# Reading a minibinder's interface with a mannose transporter subunit

The surface this binder covers combines an exposed helix, an acidic stretch at the end of that helix, and a neighbouring hydrophobic patch formed by loops. It belongs to the PTS system mannose-specific transporter subunit IIBCA from Lactobacillaceae, and the sequence shown may be just one domain.

Target sequence: MSDNISEFISEKNIVLDLNALNQIDAIKKLAILLKENGYIDDALAFQSDVLEREKASTTGIGNELAIPHGKSKHVIRTTMMFARNEEGIEWNSLDGSKVKNIFLMAVSSEDKGNEHLKMLATLSGELMDDDFVEAIKKADSREKILKILQKRGNER

The binder has 65 residues and meets this surface with four strands and nearby loops.

Starting design: QPRVRAKVRVKVEDEDGEEYEEEDDALVSENFPVYNEDDGSDFRITPFYDEDDGEYEYYLRIRFR

Backbone model:
């Protein structure tokens, strides 16, 4: 079976109503959920790791999208999550847009090789596809998000 | 919004020299942001026309720290 984004994301890590105030709050809320779902062992430490990585270069890639990530010793199991925020969030994006759709990647510091690179490459390529992005923007349930991620992989 | 069928080539590289490449077809919005100058960003998108294939390509070069 070819790799696709659905291999990296669990339904419980899909949040359609994040209701975050800003970038720091968004990452905090996602870290708390990751801890509740058993993927990380320290929400504040993981949040700090993601924010520290963000200082090096923005993950706001444009088109209201962001791909924040953290390679951290606090990650128990490498995973991805998707979140939507109804209000746009300032992210210092490359095109000046505010972010509403967030793909957060939590990467275990014990992962070796290129799994995190593969995850980022696959995601980034999909985000270039307007049909994929429009489908994501229109999806109003976790199930629809998962089907979009699964359908793209299965079609190729 | 006008869209163009294009090949998207993605190369991701980390600070240890590990890299991963892949390509796929995509329907890219002509308004998609393009970043082809080095401004310290870890994310670059360069459009290219492949005369051999007669189609547009987008090169995504991503450096992650």
């Amino acid at each position: 079976m070819s790799d696709n984004i659905s291999e990296f994301i669990s339904e419980k890590n899909i949040v359609l109503d994040l209701n975050a105030l800003n970038q720091i709050d968004a990452i905090k809320k996602l870290a708390i959920l990751l801890k509740e779902n058993g993927y990380i062992d320290d929400a504040l430490a993981f949040q700090s790791d993601v924010l520290e990585r963000e200082k090096a270069s923005t993950t706001g890639i444009g088109n209201e999208l962001a791909i924040p990530h953290g390679k951290s010793k606090h990650v128990i199991r490498t995973t991805m999550m998707f979140a939507r925020n109804e209000e746009g969030i300032e992210w210092n994006s490359l095109d000046g847009s505010k972010v509403k759709n967030i793909f957060l990647m939590a990467v275990s510091s014990e992962d070796k090789g290129n799994e995190h690179l593969k995850m980022l490459a696959t995601l980034s390529g999909e985000l270039m596809d307007d049909d994929f992005v429009e489908a994501i923007k229109k999806a109003d349930s976790r199930e629809k998000i998962l089907k979009i991620l699964q359908k793209r992989g299965n079609e190729r | 919004q006008p869209r163009v069928r294009a090949k998207v080539r993605v190369k991701v590289e980390d600070e240890d020299g590990e890299e991963y490449e892949e390509e796929d077809d995509a329907l890219v919005s002509e308004n998609f942001p393009v970043y082809n100058e080095d401004d310290g960003s870890d994310f670059r998108i360069t459009p290219f026309y492949d005369e051999d294939d007669g189609e547009y390509e987008y090169y995504l070069r991503i450096r992650f720290r």

Every structure here is computed, and every verdict on binding is a prediction from the modelled interface, not a measurement. Each variant is built on the best design so far, called the baseline, and compared with it. Edits come in threes, so explanations for individual residues are inferences.

## The strand 2 edge and the target's I61 patch

Variant 1 introduces D25R, S29P and E30Y, and binding is predicted to improve. On binder strand 2, D25 only grazes the target, whereas R25 makes a hydrogen bond through its backbone to target R156. P29 rests against target D130, which serine merely brushes. Loop position 30 makes no lasting contact either way, and binder D14 loses target L117. Removing two negative charges near an acidic surface may help. All three edits enter the baseline.

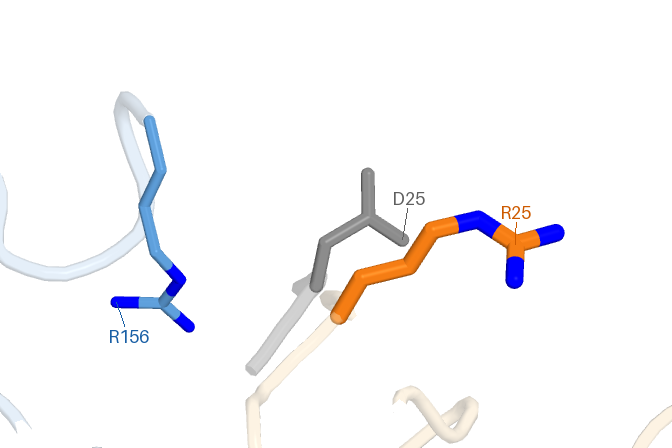
D25R is shown beside target R156, with the old side chain gray, the new one orange and the target blue. Each close-up shows one of several predicted models, with close polar atoms joined by dashes; the description keeps to bonds found in a majority of the models.

Variant 2 carries E19Y, F43Y and F64L, and the computed verdict is strongly detrimental. No reliable placement of the binder emerges, so only the old contacts offer clues. Binder F43 lies against target T59, I61 and I67, where an added hydroxyl may lack a partner. Binder F64 spans target H69, V107, H116, L117 and L120, a reach leucine probably cannot match. Binder E19 is peripheral. The baseline stays.

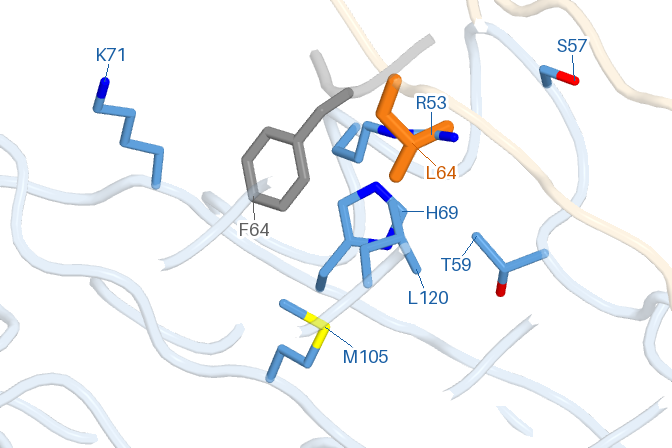
F64L is overlaid on the earlier design's pose, near target H69, K71, M105 and L120.

In variant 3, predicted affinity after E21V, F43L and P47R stands above that of the baseline. Binder positions 21 and 47 have no steady contact before or after. On strand 3, L43 keeps target T59 and I61 while trading I67 for L94, and binder P33 and I45 also reach target L94. Leucine may let this region settle more snugly, although the shift toward positive charge could contribute. Elsewhere, binder D14 regains target L117, while binder E22 and R65 lose target A121 and A56, respectively. All three edits are carried forward.

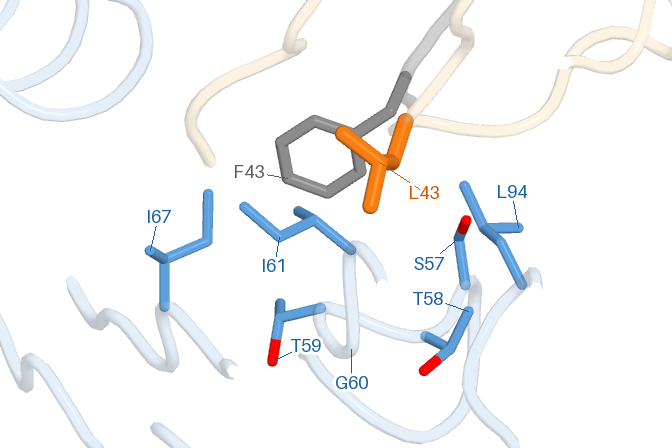
F43L is shown among target T59, I61, I67 and L94.

## The target helix from L117 to M128

With K11I, F32M and E37R, variant 4 is predicted to bind more loosely. Binder positions 11 and 37 have no lasting hold on the target in either form. Loop residue M32 touches target M128 as phenylalanine does, but binder V28 loses that same partner. A flexible chain may support this cluster less well than a flat ring. The edits are dropped.

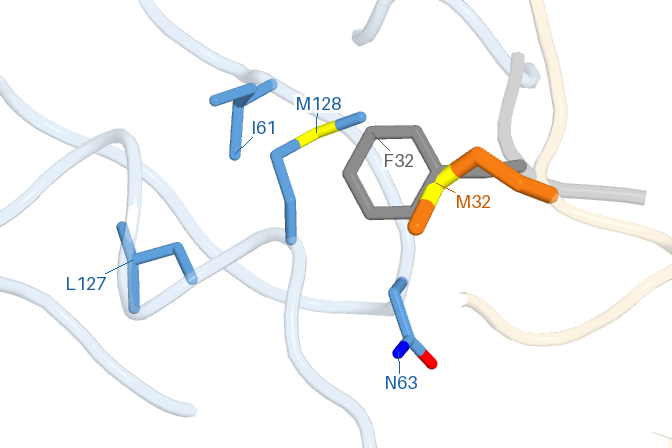
F32M is shown with target I61, N63, L127 and M128.

If V12D, P29I and R63V are introduced, as in variant 5, binding is expected to weaken sharply. The modelled complex is too uncertain to read. In the baseline, V12 on strand 1 nestles among target L117, L120 and A121, where burying a charged aspartate would probably be costly. The binder also gives up the proline that meets target D130, while its R63 has only glancing contacts to lose. The baseline is unchanged.

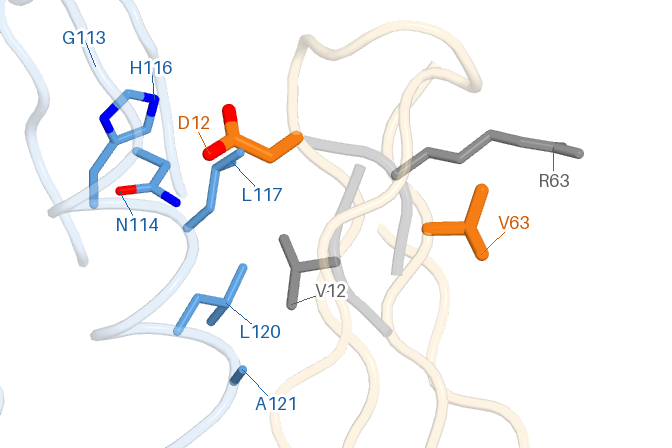
V12D and R63V are laid onto the earlier pose, with target H116, L117, L120 and A121.

Variant 6 combines V10G, E22R and F32M, and the prediction is severely unfavorable. There is no dependable new pose. In the baseline, binder V10 covers target A121, and binder E22 hydrogen-bonds to target T122. Glycine removes a side chain and can destabilize a strand, while arginine reverses the charge at position 22. F32M also appears in the milder setback of variant 4, suggesting that its companions add harm here. None is kept.

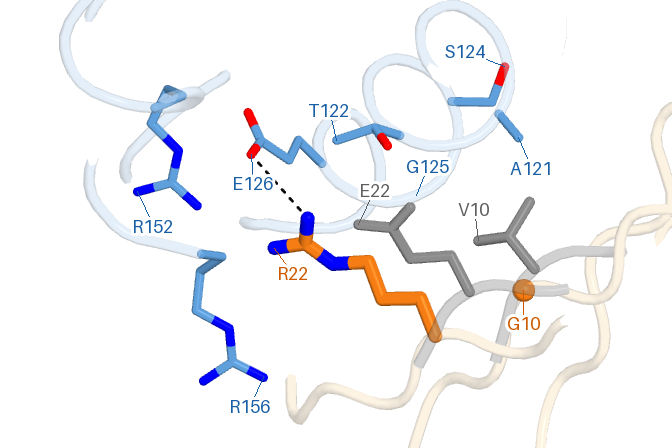
E22R and V10G are shown near target A121, T122, S124 and R156.

For variant 7, computed affinity after Y20V, D24E and E55R falls far below the baseline's. The binder's position becomes uncertain. Its original Y20 lies across target L117, K118 and A121, a stretch valine may be too short to cover. Binder D24 forms a salt bridge with target R156, and glutamate keeps the charge but alters its reach. Binder E55 has no steady contact to lose. The baseline holds.

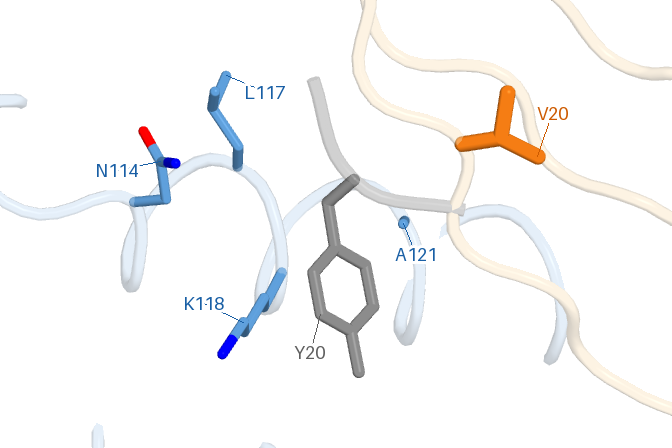
Y20V is shown beside target N114, L117, K118 and A121.

Variant 8, with V8I, Y20W and L43M, is predicted to bind much like the baseline. Binder I8 retains target M128, and binder M43 keeps target I61 and L94 but not T59. W20 only skims target K118, and binder E22 and A26 lose target T122 and D129. In exchange, binder D14 forms a salt bridge with target K71, and binder E19 meets target N114 and L117. Gains and losses may cancel, and the edits are not adopted.

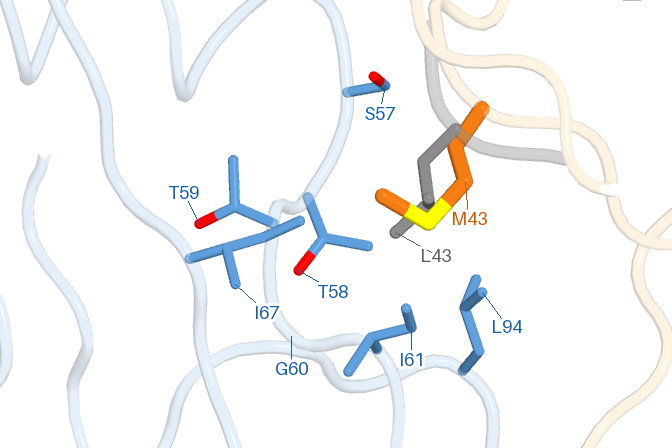
L43M is shown among target T59, I61, I67 and L94.

## The aromatic contacts and the acidic stretch

Introducing F32L, Y58M and F64I in variant 9 weakens predicted binding. Binder F32 and Y58 both press on target M128, which their replacements hardly reach. On strand 4, I64 keeps target H69, L117 and L120 but loses K71, M105, V107 and H116. Binder Y20 and E22 also lose helix contacts. New salt bridges from binder D14 and D16 to target K71 apparently cannot replace the broad packing of the rings. The baseline remains.

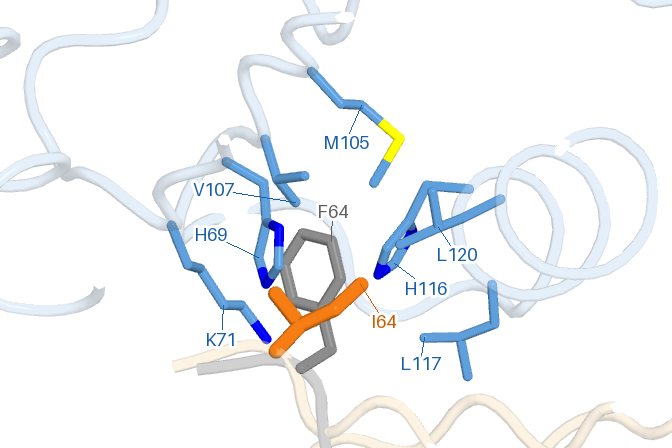
F64I is shown with target H69, K71, M105, V107, H116, L117 and L120.

Variant 10 brings L27Q, D42S and Y58F, and the modelled verdict is detrimental. Binder Q27 preserves the backbone pairing with target D130 but loses the hydrogen bond to D129. Binder loop residue D42 has a salt bridge to target R53 and a backbone hydrogen bond to target S57, and serine retains neither. F58 still meets target M128, though binder V8 no longer does. The lost polar links are a plausible cause, and the edits are discarded.

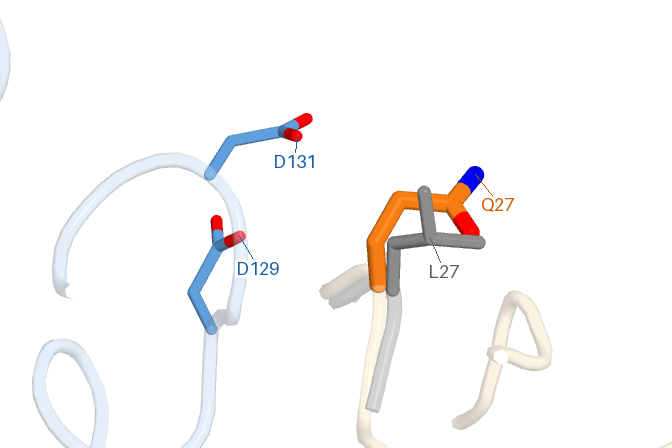
L27Q is shown near target D129 and D131.

Expected affinity after R25Q, V28K and L43I, in variant 11, stands far below that of the baseline. Binder V28 lies against target M128, whereas K28 sits against target D130 and D131, pairing its backbone with D130. Meanwhile, binder R3 loses its salt bridge to target D130, and binder E22 its hydrogen bond to target T122. Binder I43 trades target L94 for I67, and Q25 only brushes the surface. Lysine near acids looks attractive, but here it may displace better interactions. The baseline is retained.

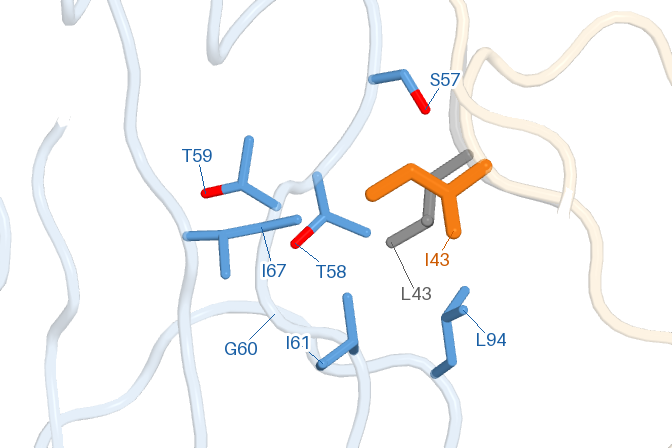
L43I is shown among target T59, I61, I67 and L94.

As for R25K, L27I and I62L, variant 12 is modelled to bind about as tightly as the baseline. In this background, neither arginine nor lysine at binder position 25 holds a steady contact. I27 keeps the hydrogen bonds to target D129 and D130, which use its backbone. Binder L62 adds target H69 alongside L120, while binder V28 loses target M128 and binder F64 loses target M105. These conservative edits are not carried forward.

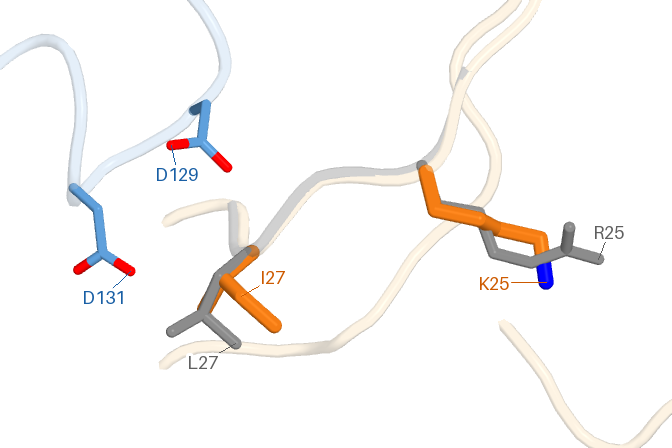
L27I and R25K are shown with target D129 and D131.

## Around target L94 and S124

If the binder takes E22P, F32V and L43K, as in variant 13, predicted binding weakens greatly. No trustworthy pose results. Lysine would bring a charge to the hydrophobic patch at target I61 and L94. Proline removes the side chain that bonds to target T122 and may distort strand 2, while valine may fall short of target M128. Any of these could be responsible, and the baseline stands.

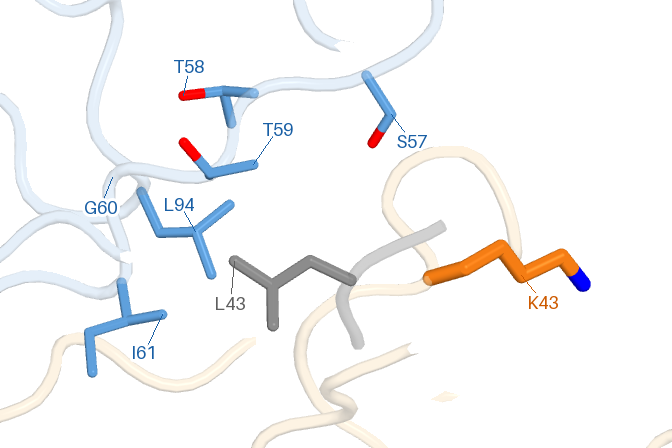
L43K is superimposed on the earlier pose, near target T59, I61 and L94.

Variant 14 contains D24P, P33W and L60F, and is computed to be highly detrimental. Its placement is unresolved. D24P removes the acid that pairs with target R156. In the baseline, binder P33 fits against target L94 and D95, and binder L60 against target S124, so larger rings at these sites may crowd the interface. The edits are set aside.

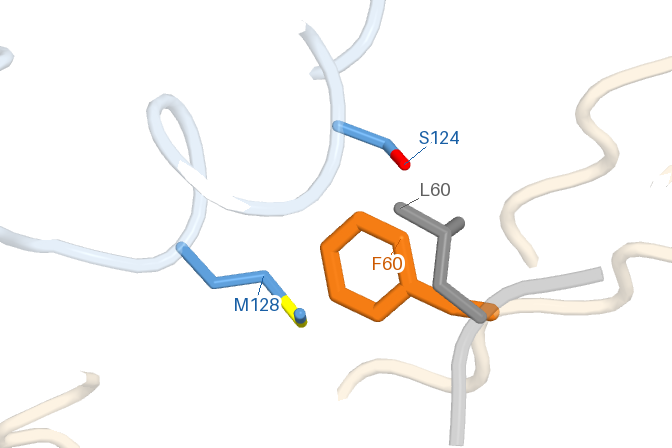
L60F is shown beside target S124 and M128.

In variant 15, predicted affinity after P33I, L43A and R65L lies far beneath the baseline's. The new contacts cannot be read reliably. Binder P33 and L43 share target L94, so losing proline's rigidity and most of leucine's bulk may loosen one patch from two sides. The terminal edit also replaces the arginine that leans on target R53. The baseline is kept.

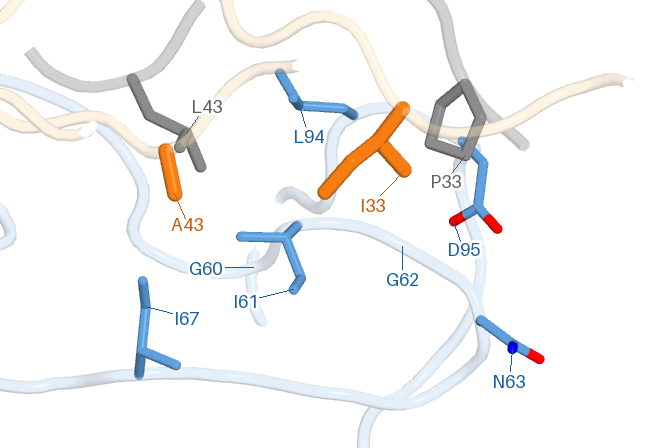
L43A and P33I are placed on the earlier pose, with target I61, I67, L94 and D95.

With Y20W, L43A and L60A, variant 16 is expected to bind far more loosely. No convincing complex forms in the model. Y20W is tolerated alongside the other edits of variant 8, so suspicion falls on the alanines. They probably leave gaps where binder L43 meets target T59, I61 and L94, and where binder L60 meets target S124. These edits are also dropped.

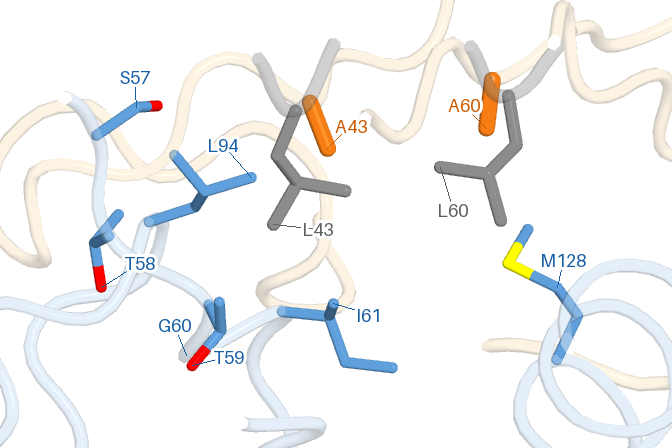
L43A and L60A are overlaid on the earlier pose, with target T59, I61, L94 and M128.

## The whole interface

The best design overall is variant 3, which carries D25R, S29P and E30Y together with E21V, F43L and P47R. It is predicted to bind better than the starting design, and its interface is modelled with confidence.

Final design: QPRVRAKVRVKVEDEDGEEYVEEDRALVPYNFPVYNEDDGSDLRITRFYDEDDGEYEYYLRIRFR

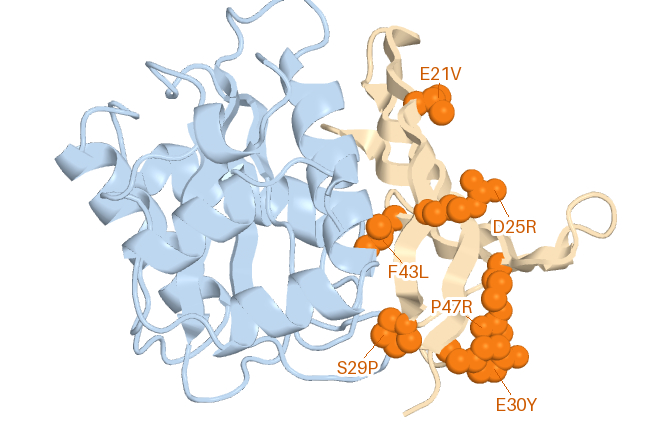
The final complex shows the target in pale blue and the binder in pale orange, with side chains that differ from the start as orange spheres.

The predictions favor a hydrophobic binder face along the target helix. Binder V10, V12 and an aromatic residue at 20 cover the region from target L117 to A121. Binder V8, V28, F32 and Y58 surround target M128, binder L60 meets target S124, and the ring of binder F64 bridges the helix and the target's strands. At binder position 43, a medium-sized nonpolar chain that reaches both target I61 and L94 appears to fit best: leucine, or possibly methionine, with binder P33 nearby.

Around this core, the predictions favor salt bridges from binder R3 to target D130 and D131, from binder D24 to target R156, and from binder D42 to target R53. They also favor keeping the backbone hydrogen bonds of binder position 27, with P29 close by, and perhaps reducing the binder's negative charge.

They argue against placing charges at hydrophobic contacts, replacing contact rings with aliphatic chains, cutting packed residues down to alanine or glycine, adding bulk at binder positions 33 and 60, and putting proline at 22 or 24. Since no edit is tested alone, these preferences are inferred from combinations.